Client: What is the target, and where does the binder sit?

Consultant: It is a chordate protein containing a peptidase C1A papain C-terminal domain, and the sequence may cover just one domain. The binder, a nanobody, is modelled against the end of a helix, several strands and nearby loops. Every structure and effect is computed by a model that predicts and rates the interface; none is measured.

Client: Here are the sequences, numbered sequentially along each chain, without an antibody scheme.

Target: MEQAFAYIKDNGGIDTEECYPYRAEVLQRAVGTIGPISVSIDASLASFRHYSHGVYDDPKCSPIKENHGVLAVGYGSSNGSDYWLVKNSWGTEWGMEGYIMMSRNKHNHCGIATAAVYPVV

Starting nanobody: QVQLQESGGGLEQAGDSLRLSCAASGLTSSIFARGWFRQAPGKEREFVAYIDPDGSSTYYTNSVKGRFTISRDNAKNTVYLQMNSLKPEDTAVYYCARRVYSRPSTSPEEYDYWGQGTQVTVSS

The start is our baseline. What happens with Val100 to Ile and Pro104 to Val, in CDR3?

Consultant: Val100 rests on target Val73 and Tyr99, while Pro104 grazes target Gly32. Predicted binding is much weaker. The model cannot place this mutant reliably, so no contacts explain why.

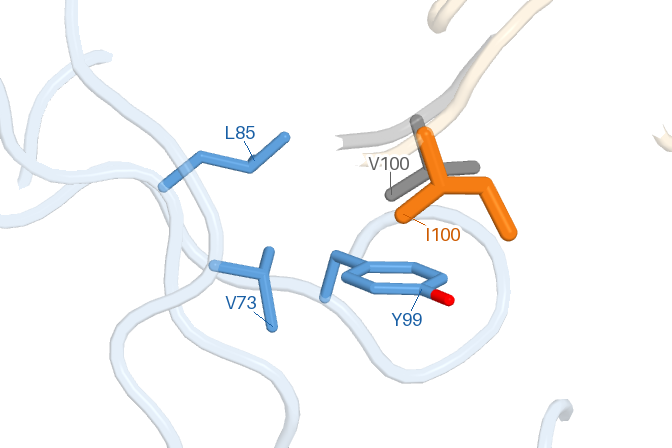
Val100 to Ile near target Val73, Leu85 and Tyr99, with the old side chain gray, the new one orange and the target's residues blue. In every panel, a dashed line is a polar contact in that particular model; the description keeps to bonds found in a majority of the models.

Client: And Pro53 to Ser, in CDR2?

Consultant: Pro53 only brushes target Tyr83. The mutation is predicted to improve binding and joins the baseline. Ser53 hydrogen-bonds to that tyrosine, and binder Asp54 gains a bond to the target's Ser77 backbone. Removing the rigid proline may let the loop settle closer.

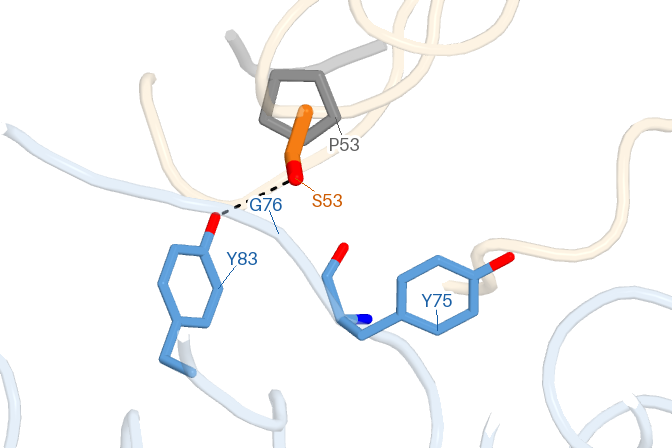
Pro53 to Ser beside target Tyr75, Gly76 and Tyr83.

Client: What about Ser102 to Tyr with Arg103 to Met, in CDR3?

Consultant: Ser102 pairs backbones with target Val73, lies against Gly74 and Tyr75, and hydrogen-bonds to the latter's backbone. Arg103 covers target Gly32 through Gly35 at the helix end, bonding to the Ile34 backbone. By the model, this mutant is far less likely to bind. No dependable pose emerges, though the loss of both polar side chains may matter.

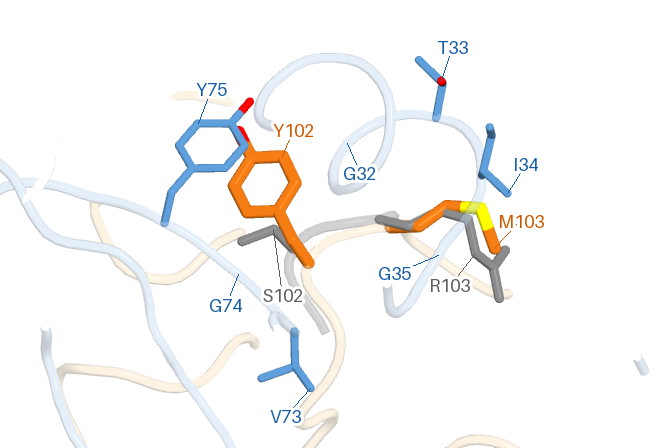
Ser102 to Tyr and Arg103 to Met, with target Gly32 through Gly35 and Val73 through Tyr75.

Client: Tyr101 to Ile with Ser102 to Leu?

Consultant: Tyr101 contacts target Pro36 and Val73, and Ser102 lines the target strand. Predicted binding falls sharply. Ile101 meets target Gly35 and Pro36, and binder Arg103 loses target Gly32. Leu102 keeps the backbone pairing but has no hydroxyl for target Tyr75, which may explain part of the drop.

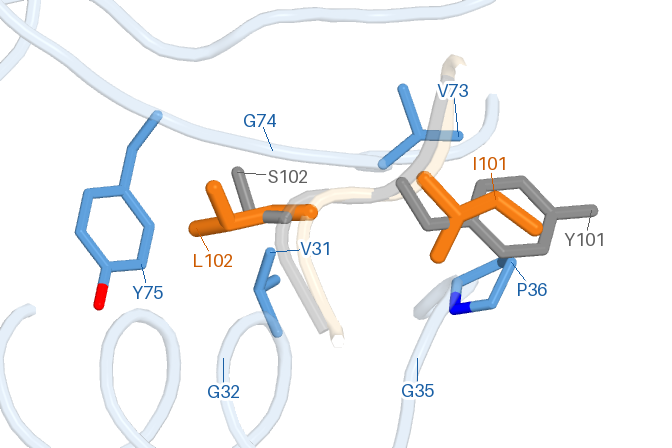
Tyr101 to Ile and Ser102 to Leu near target Pro36, Val73 and Tyr75.

Client: How does Arg98 to Tyr fare alone?

Consultant: Arg98, in CDR3, forms a salt bridge with target Glu97. The mutation is predicted to impair binding greatly. Tyr98 finds no lasting contact, and binder Thr28 and Ser53 lose their hydrogen bonds. New contacts from binder Gln1 and Ile31 apparently cannot replace the charge pair.

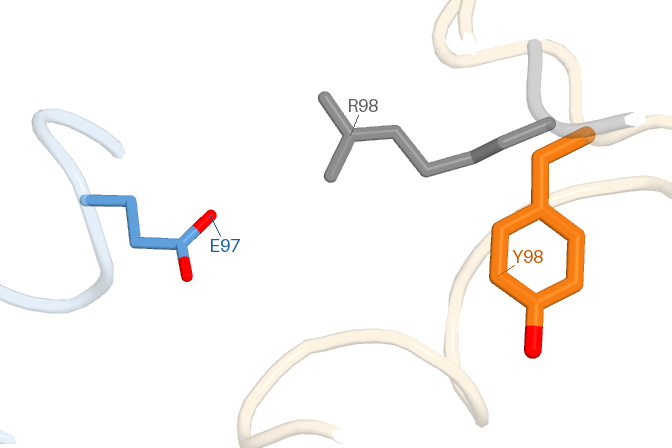
Arg98 to Tyr beside target Glu97.

Client: Asp54 to Tyr with Arg103 to Ile?

Consultant: Asp54 touches target Gly76 and bonds to the Ser77 backbone, while Arg103 holds the helix end. The model makes binding much less likely. It settles on no clear pose, leaving the cause open.

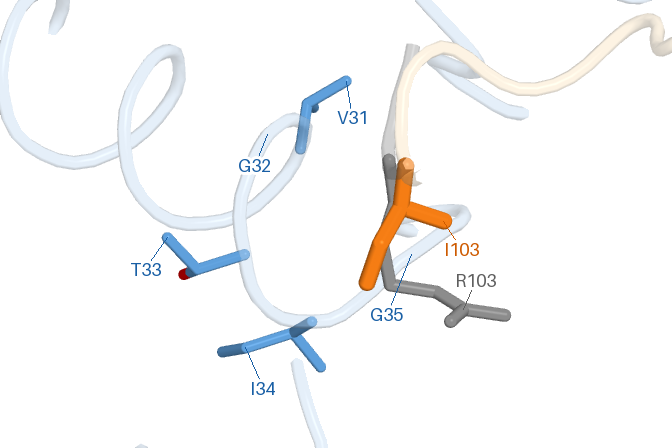
Arg103 to Ile with target Val31 through Gly35.

Client: Suppose we take Asp54 to Leu and Arg98 to Asn.

Consultant: The old residues supply the bond to target Ser77 and the bridge to target Glu97. Predicted binding is weaker. Leu54 lies against target Gly76 and Ser77 without bonding, Asn98 has no stable partner, and binder Ser53 loses its bond. The missing polar links probably contribute.

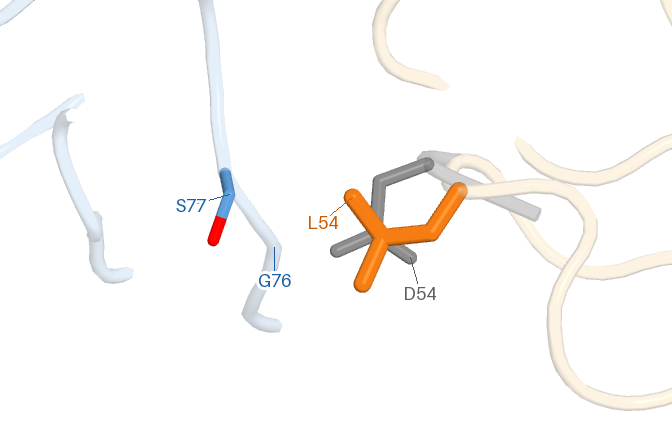
Asp54 to Leu beside target Gly76 and Ser77.

Client: Tyr101 to Phe with Arg103 to Tyr?

Consultant: Tyr101 sits on target Pro36 and Val73, and Arg103 on the helix end. The pair is predicted to impair binding severely. Phe101 keeps both contacts, but Tyr103 reaches only target Gly32 and Gly35, with no hydrogen bond. That suggests position 103 matters more, although binder Asp54 also loses its bond and Ser102 loses target Gly74.

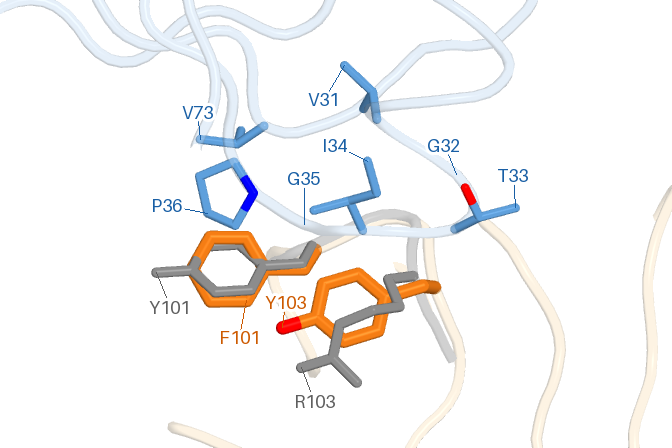
Tyr101 to Phe and Arg103 to Tyr near target Gly32, Gly35, Pro36 and Val73.

Client: What of Gly26 to Ser, in CDR1, with Ser102 to Thr?

Consultant: Gly26 has no regular target contact, whereas Ser102 bonds to target Val73 and Tyr75. This mutant is more likely to bind, by the model, and becomes the baseline. Ser26 brushes target Glu97, and Thr102 preserves all of the serine's contacts. Threonine keeps the hydroxyl and favors a strand shape, which may help, but either mutation could be responsible.

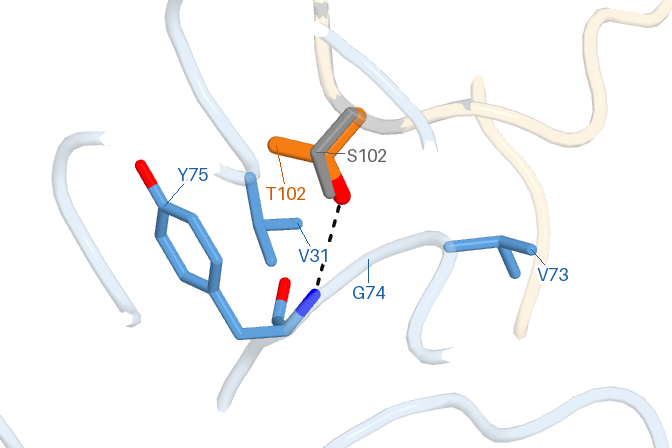
Ser102 to Thr alongside target Val73, Gly74 and Tyr75.

Client: Asp54 to Ser with Arg103 to Met?

Consultant: The old side chains bond to the target backbone at Ser77 and Ile34, respectively. Predicted binding weakens. Ser54 scarcely reaches target Ser77, and Met103 still covers the helix end but cannot make arginine's bond. Covering the surface may not be enough.

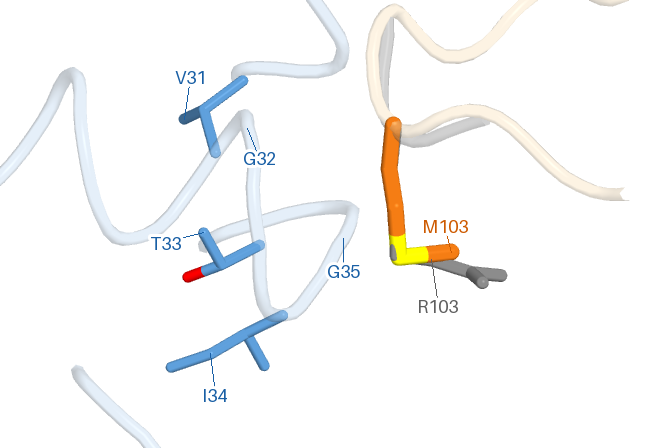
Arg103 to Met with target Val31 through Gly35.

Client: And Val100 to Trp by itself?

Consultant: In this baseline, Val100 leans on target Tyr99. Binding becomes far less likely, by the model. Trp100 lies on target Pro36 and Val73 instead, and binder Tyr101 gains bonds to the target backbone, but binder Ser53 and Asp54 lose their hold. The bulky ring probably shifts the nanobody at CDR2's expense.

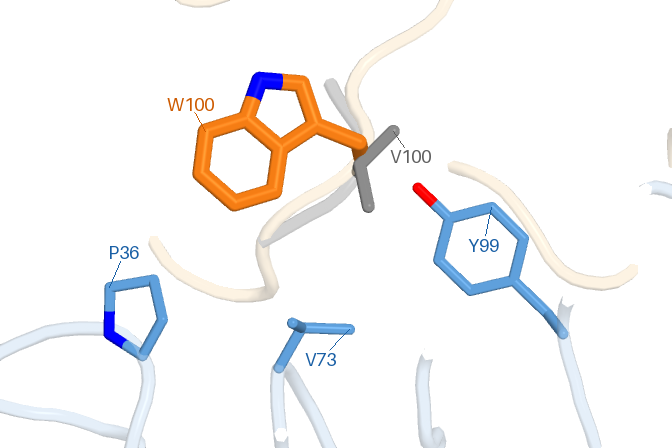
Val100 to Trp among target Pro36, Val73 and Tyr99.

Client: Arg103 to Tyr with Glu110 to Leu?

Consultant: Arg103 bonds to the helix end, while Glu110, further along CDR3, has no consistent target contact. Predicted binding is far weaker. Tyr103 covers target Gly32 through Gly35 without the bond, and Leu110 remains unengaged. The lost bond seems the likelier cause, though Leu110 could affect the loop's shape.

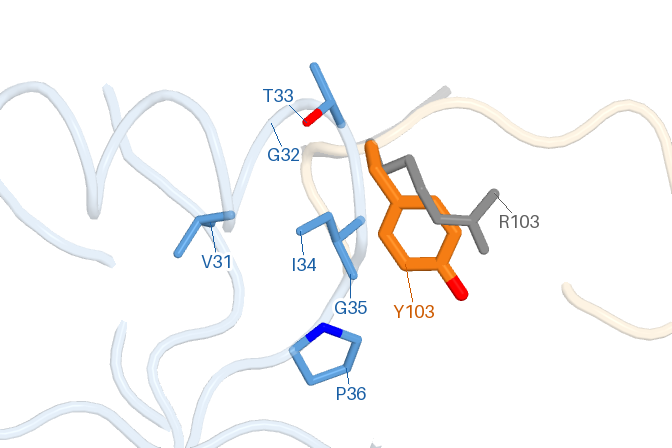
Arg103 to Tyr with target Val31 through Pro36.

Client: How about Asp54 to Phe with Arg103 to Ser?

Consultant: Asp54 meets target Gly76 and Ser77, and Arg103 spans the helix end. The model predicts strongly impaired binding. Phe54 moves to target Ser78 and Tyr83, and Ser103 reaches only target Gly32 and Thr33. Both bonds to the backbone disappear; serine is polar, but presumably too short to stand in for arginine.

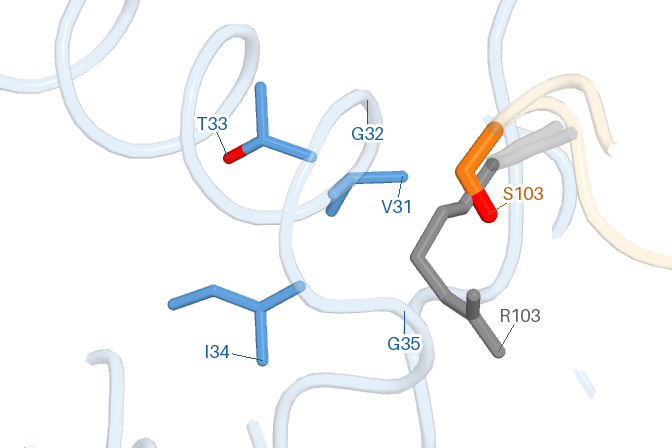
Arg103 to Ser near target Val31 through Gly35.

Client: Asp54 to Gly with Thr102 to Asp?

Consultant: Asp54 bonds to target Ser77, and Thr102 to target Val73 and Tyr75. The mutant is much less likely to bind, by the model. Its placement is uncertain, so a poor fit of negative charge against the strand is only a guess.

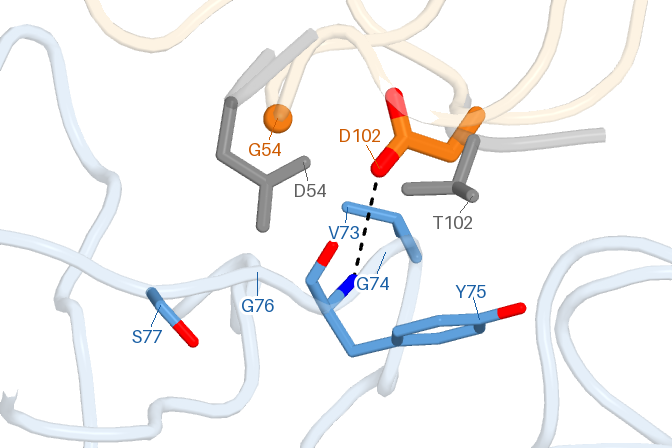
Asp54 to Gly and Thr102 to Asp, with target Val73 through Ser77.

Client: What if Ser26 goes back to Gly, with Arg103 to Tyr?

Consultant: Ser26 grazes target Glu97, and Arg103 bonds to target Ile34. Predicted binding drops steeply. Gly26 loses its light contact, Tyr103 trades target Ile34 for Pro36, and binder Asp54 slips off target Gly76. Arginine's missing bond is again a plausible factor.

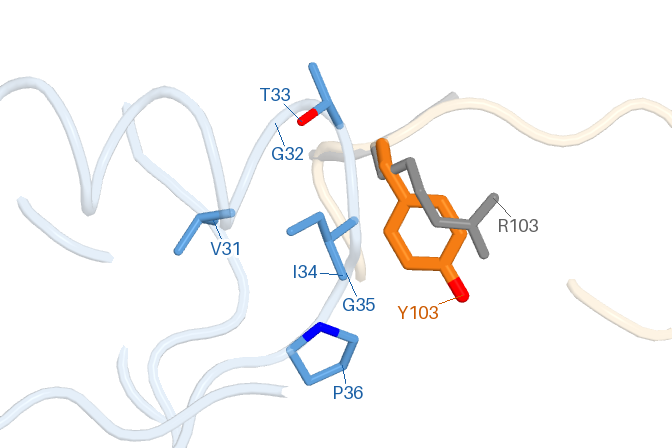
Arg103 to Tyr beside target Gly32, Thr33, Gly35 and Pro36.

Client: Thr28 to Met with Phe32 to Leu, both in CDR1?

Consultant: Thr28 touches target Met96 and Glu97, bonding to the latter, and Phe32 rests on target Leu85 and Tyr99. Predicted binding is stronger, so both mutations enter the baseline. Met28 spans all four target residues, Leu32 just brushes Leu85, and binder Leu27 gains target His53. The hydrogen bonds from binder positions 28 and 53 go, as does some packing by binder Ile31. Flexible methionine may fill this largely hydrophobic patch while the smaller leucine makes room.

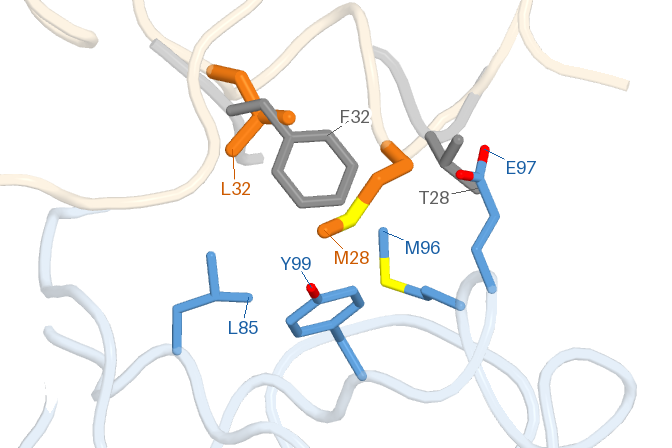
Thr28 to Met and Phe32 to Leu near target Leu85, Met96, Glu97 and Tyr99.

Client: Val100 to Gln with Thr102 to Ile?

Consultant: Val100 contacts target Tyr99, and Thr102 follows the strand. Together the mutations are predicted to impair binding greatly. Gln100 only skims the target, and Ile102 keeps the backbone pairing and reaches target Val31 but loses the bond to Tyr75. Isoleucine branches like threonine, hinting that the hydroxyl matters, though looser packing at 100 could also contribute.

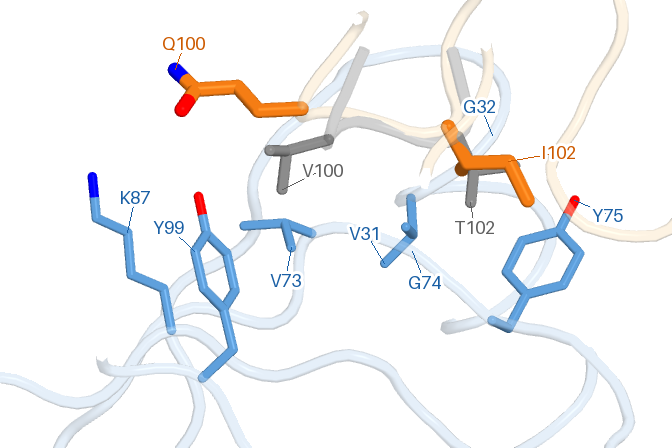
Val100 to Gln and Thr102 to Ile near target Val31, Val73, Tyr75 and Tyr99.

Client: Leu32 back to Phe, with Val100 to Asp?

Consultant: Leu32 lightly touches target Leu85, and Val100 sits on target Tyr99. Predicted binding is much weaker. Phe32 regains both target residues and Asp100 hydrogen-bonds to Tyr99, but binder Met28 loses target Leu85 and binder Leu27 loses target His53. Burying a charge, crowding CDR1, or both may be the cost.

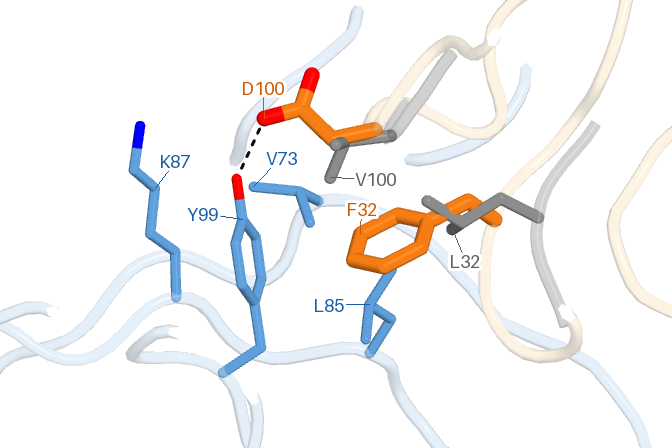
Leu32 to Phe and Val100 to Asp among target Val73, Leu85, Lys87 and Tyr99.

Client: Which design comes out best?

Consultant: The one combining Gly26 to Ser, Thr28 to Met, Phe32 to Leu, Pro53 to Ser and Ser102 to Thr. Its predicted binding is far stronger than the start's, and its interface is modelled with confidence.

Final nanobody: QVQLQESGGGLEQAGDSLRLSCAASSLMSSILARGWFRQAPGKEREFVAYIDSDGSSTYYTNSVKGRFTISRDNAKNTVYLQMNSLKPEDTAVYYCARRVYTRPSTSPEEYDYWGQGTQVTVSS

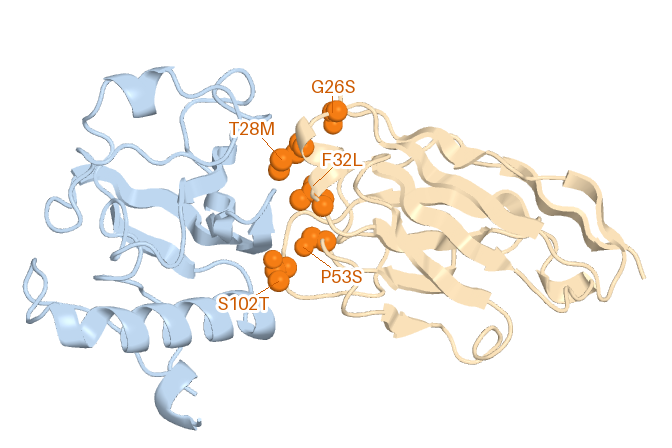
The final complex, with the target pale blue, the binder pale orange and side chains that differ from the start as orange spheres.

Client: So what does this target want from a binder?

Consultant: The predictions favor a CDR3 that hydrogen-bonds to the target's backbone. That means a small hydroxyl side chain, threonine or serine, at 102 along target Val73 through Tyr75, and arginine at 103 reaching target Ile34, although these positions change only in double mutants. They also favor binder Arg98 opposite target Glu97, a compact valine at 100 on target Tyr99 and, more tentatively, an aromatic ring at 101 over target Pro36 and Val73.

In CDR1, they prefer methionine at 28 paired with leucine at 32 around target Leu85, Met96 and Tyr99, flanked by binder Leu27 on target His53 and binder Ile31 on target Met101. In CDR2, they favor serine over proline at 53, even though its hydrogen bond does not persist, and keeping Asp54, whose effect is never isolated.

By the model, the things to avoid are removing either arginine, putting bulky or polar side chains at 100, and trading the hydrogen bonds at 102 and 103 for packing alone.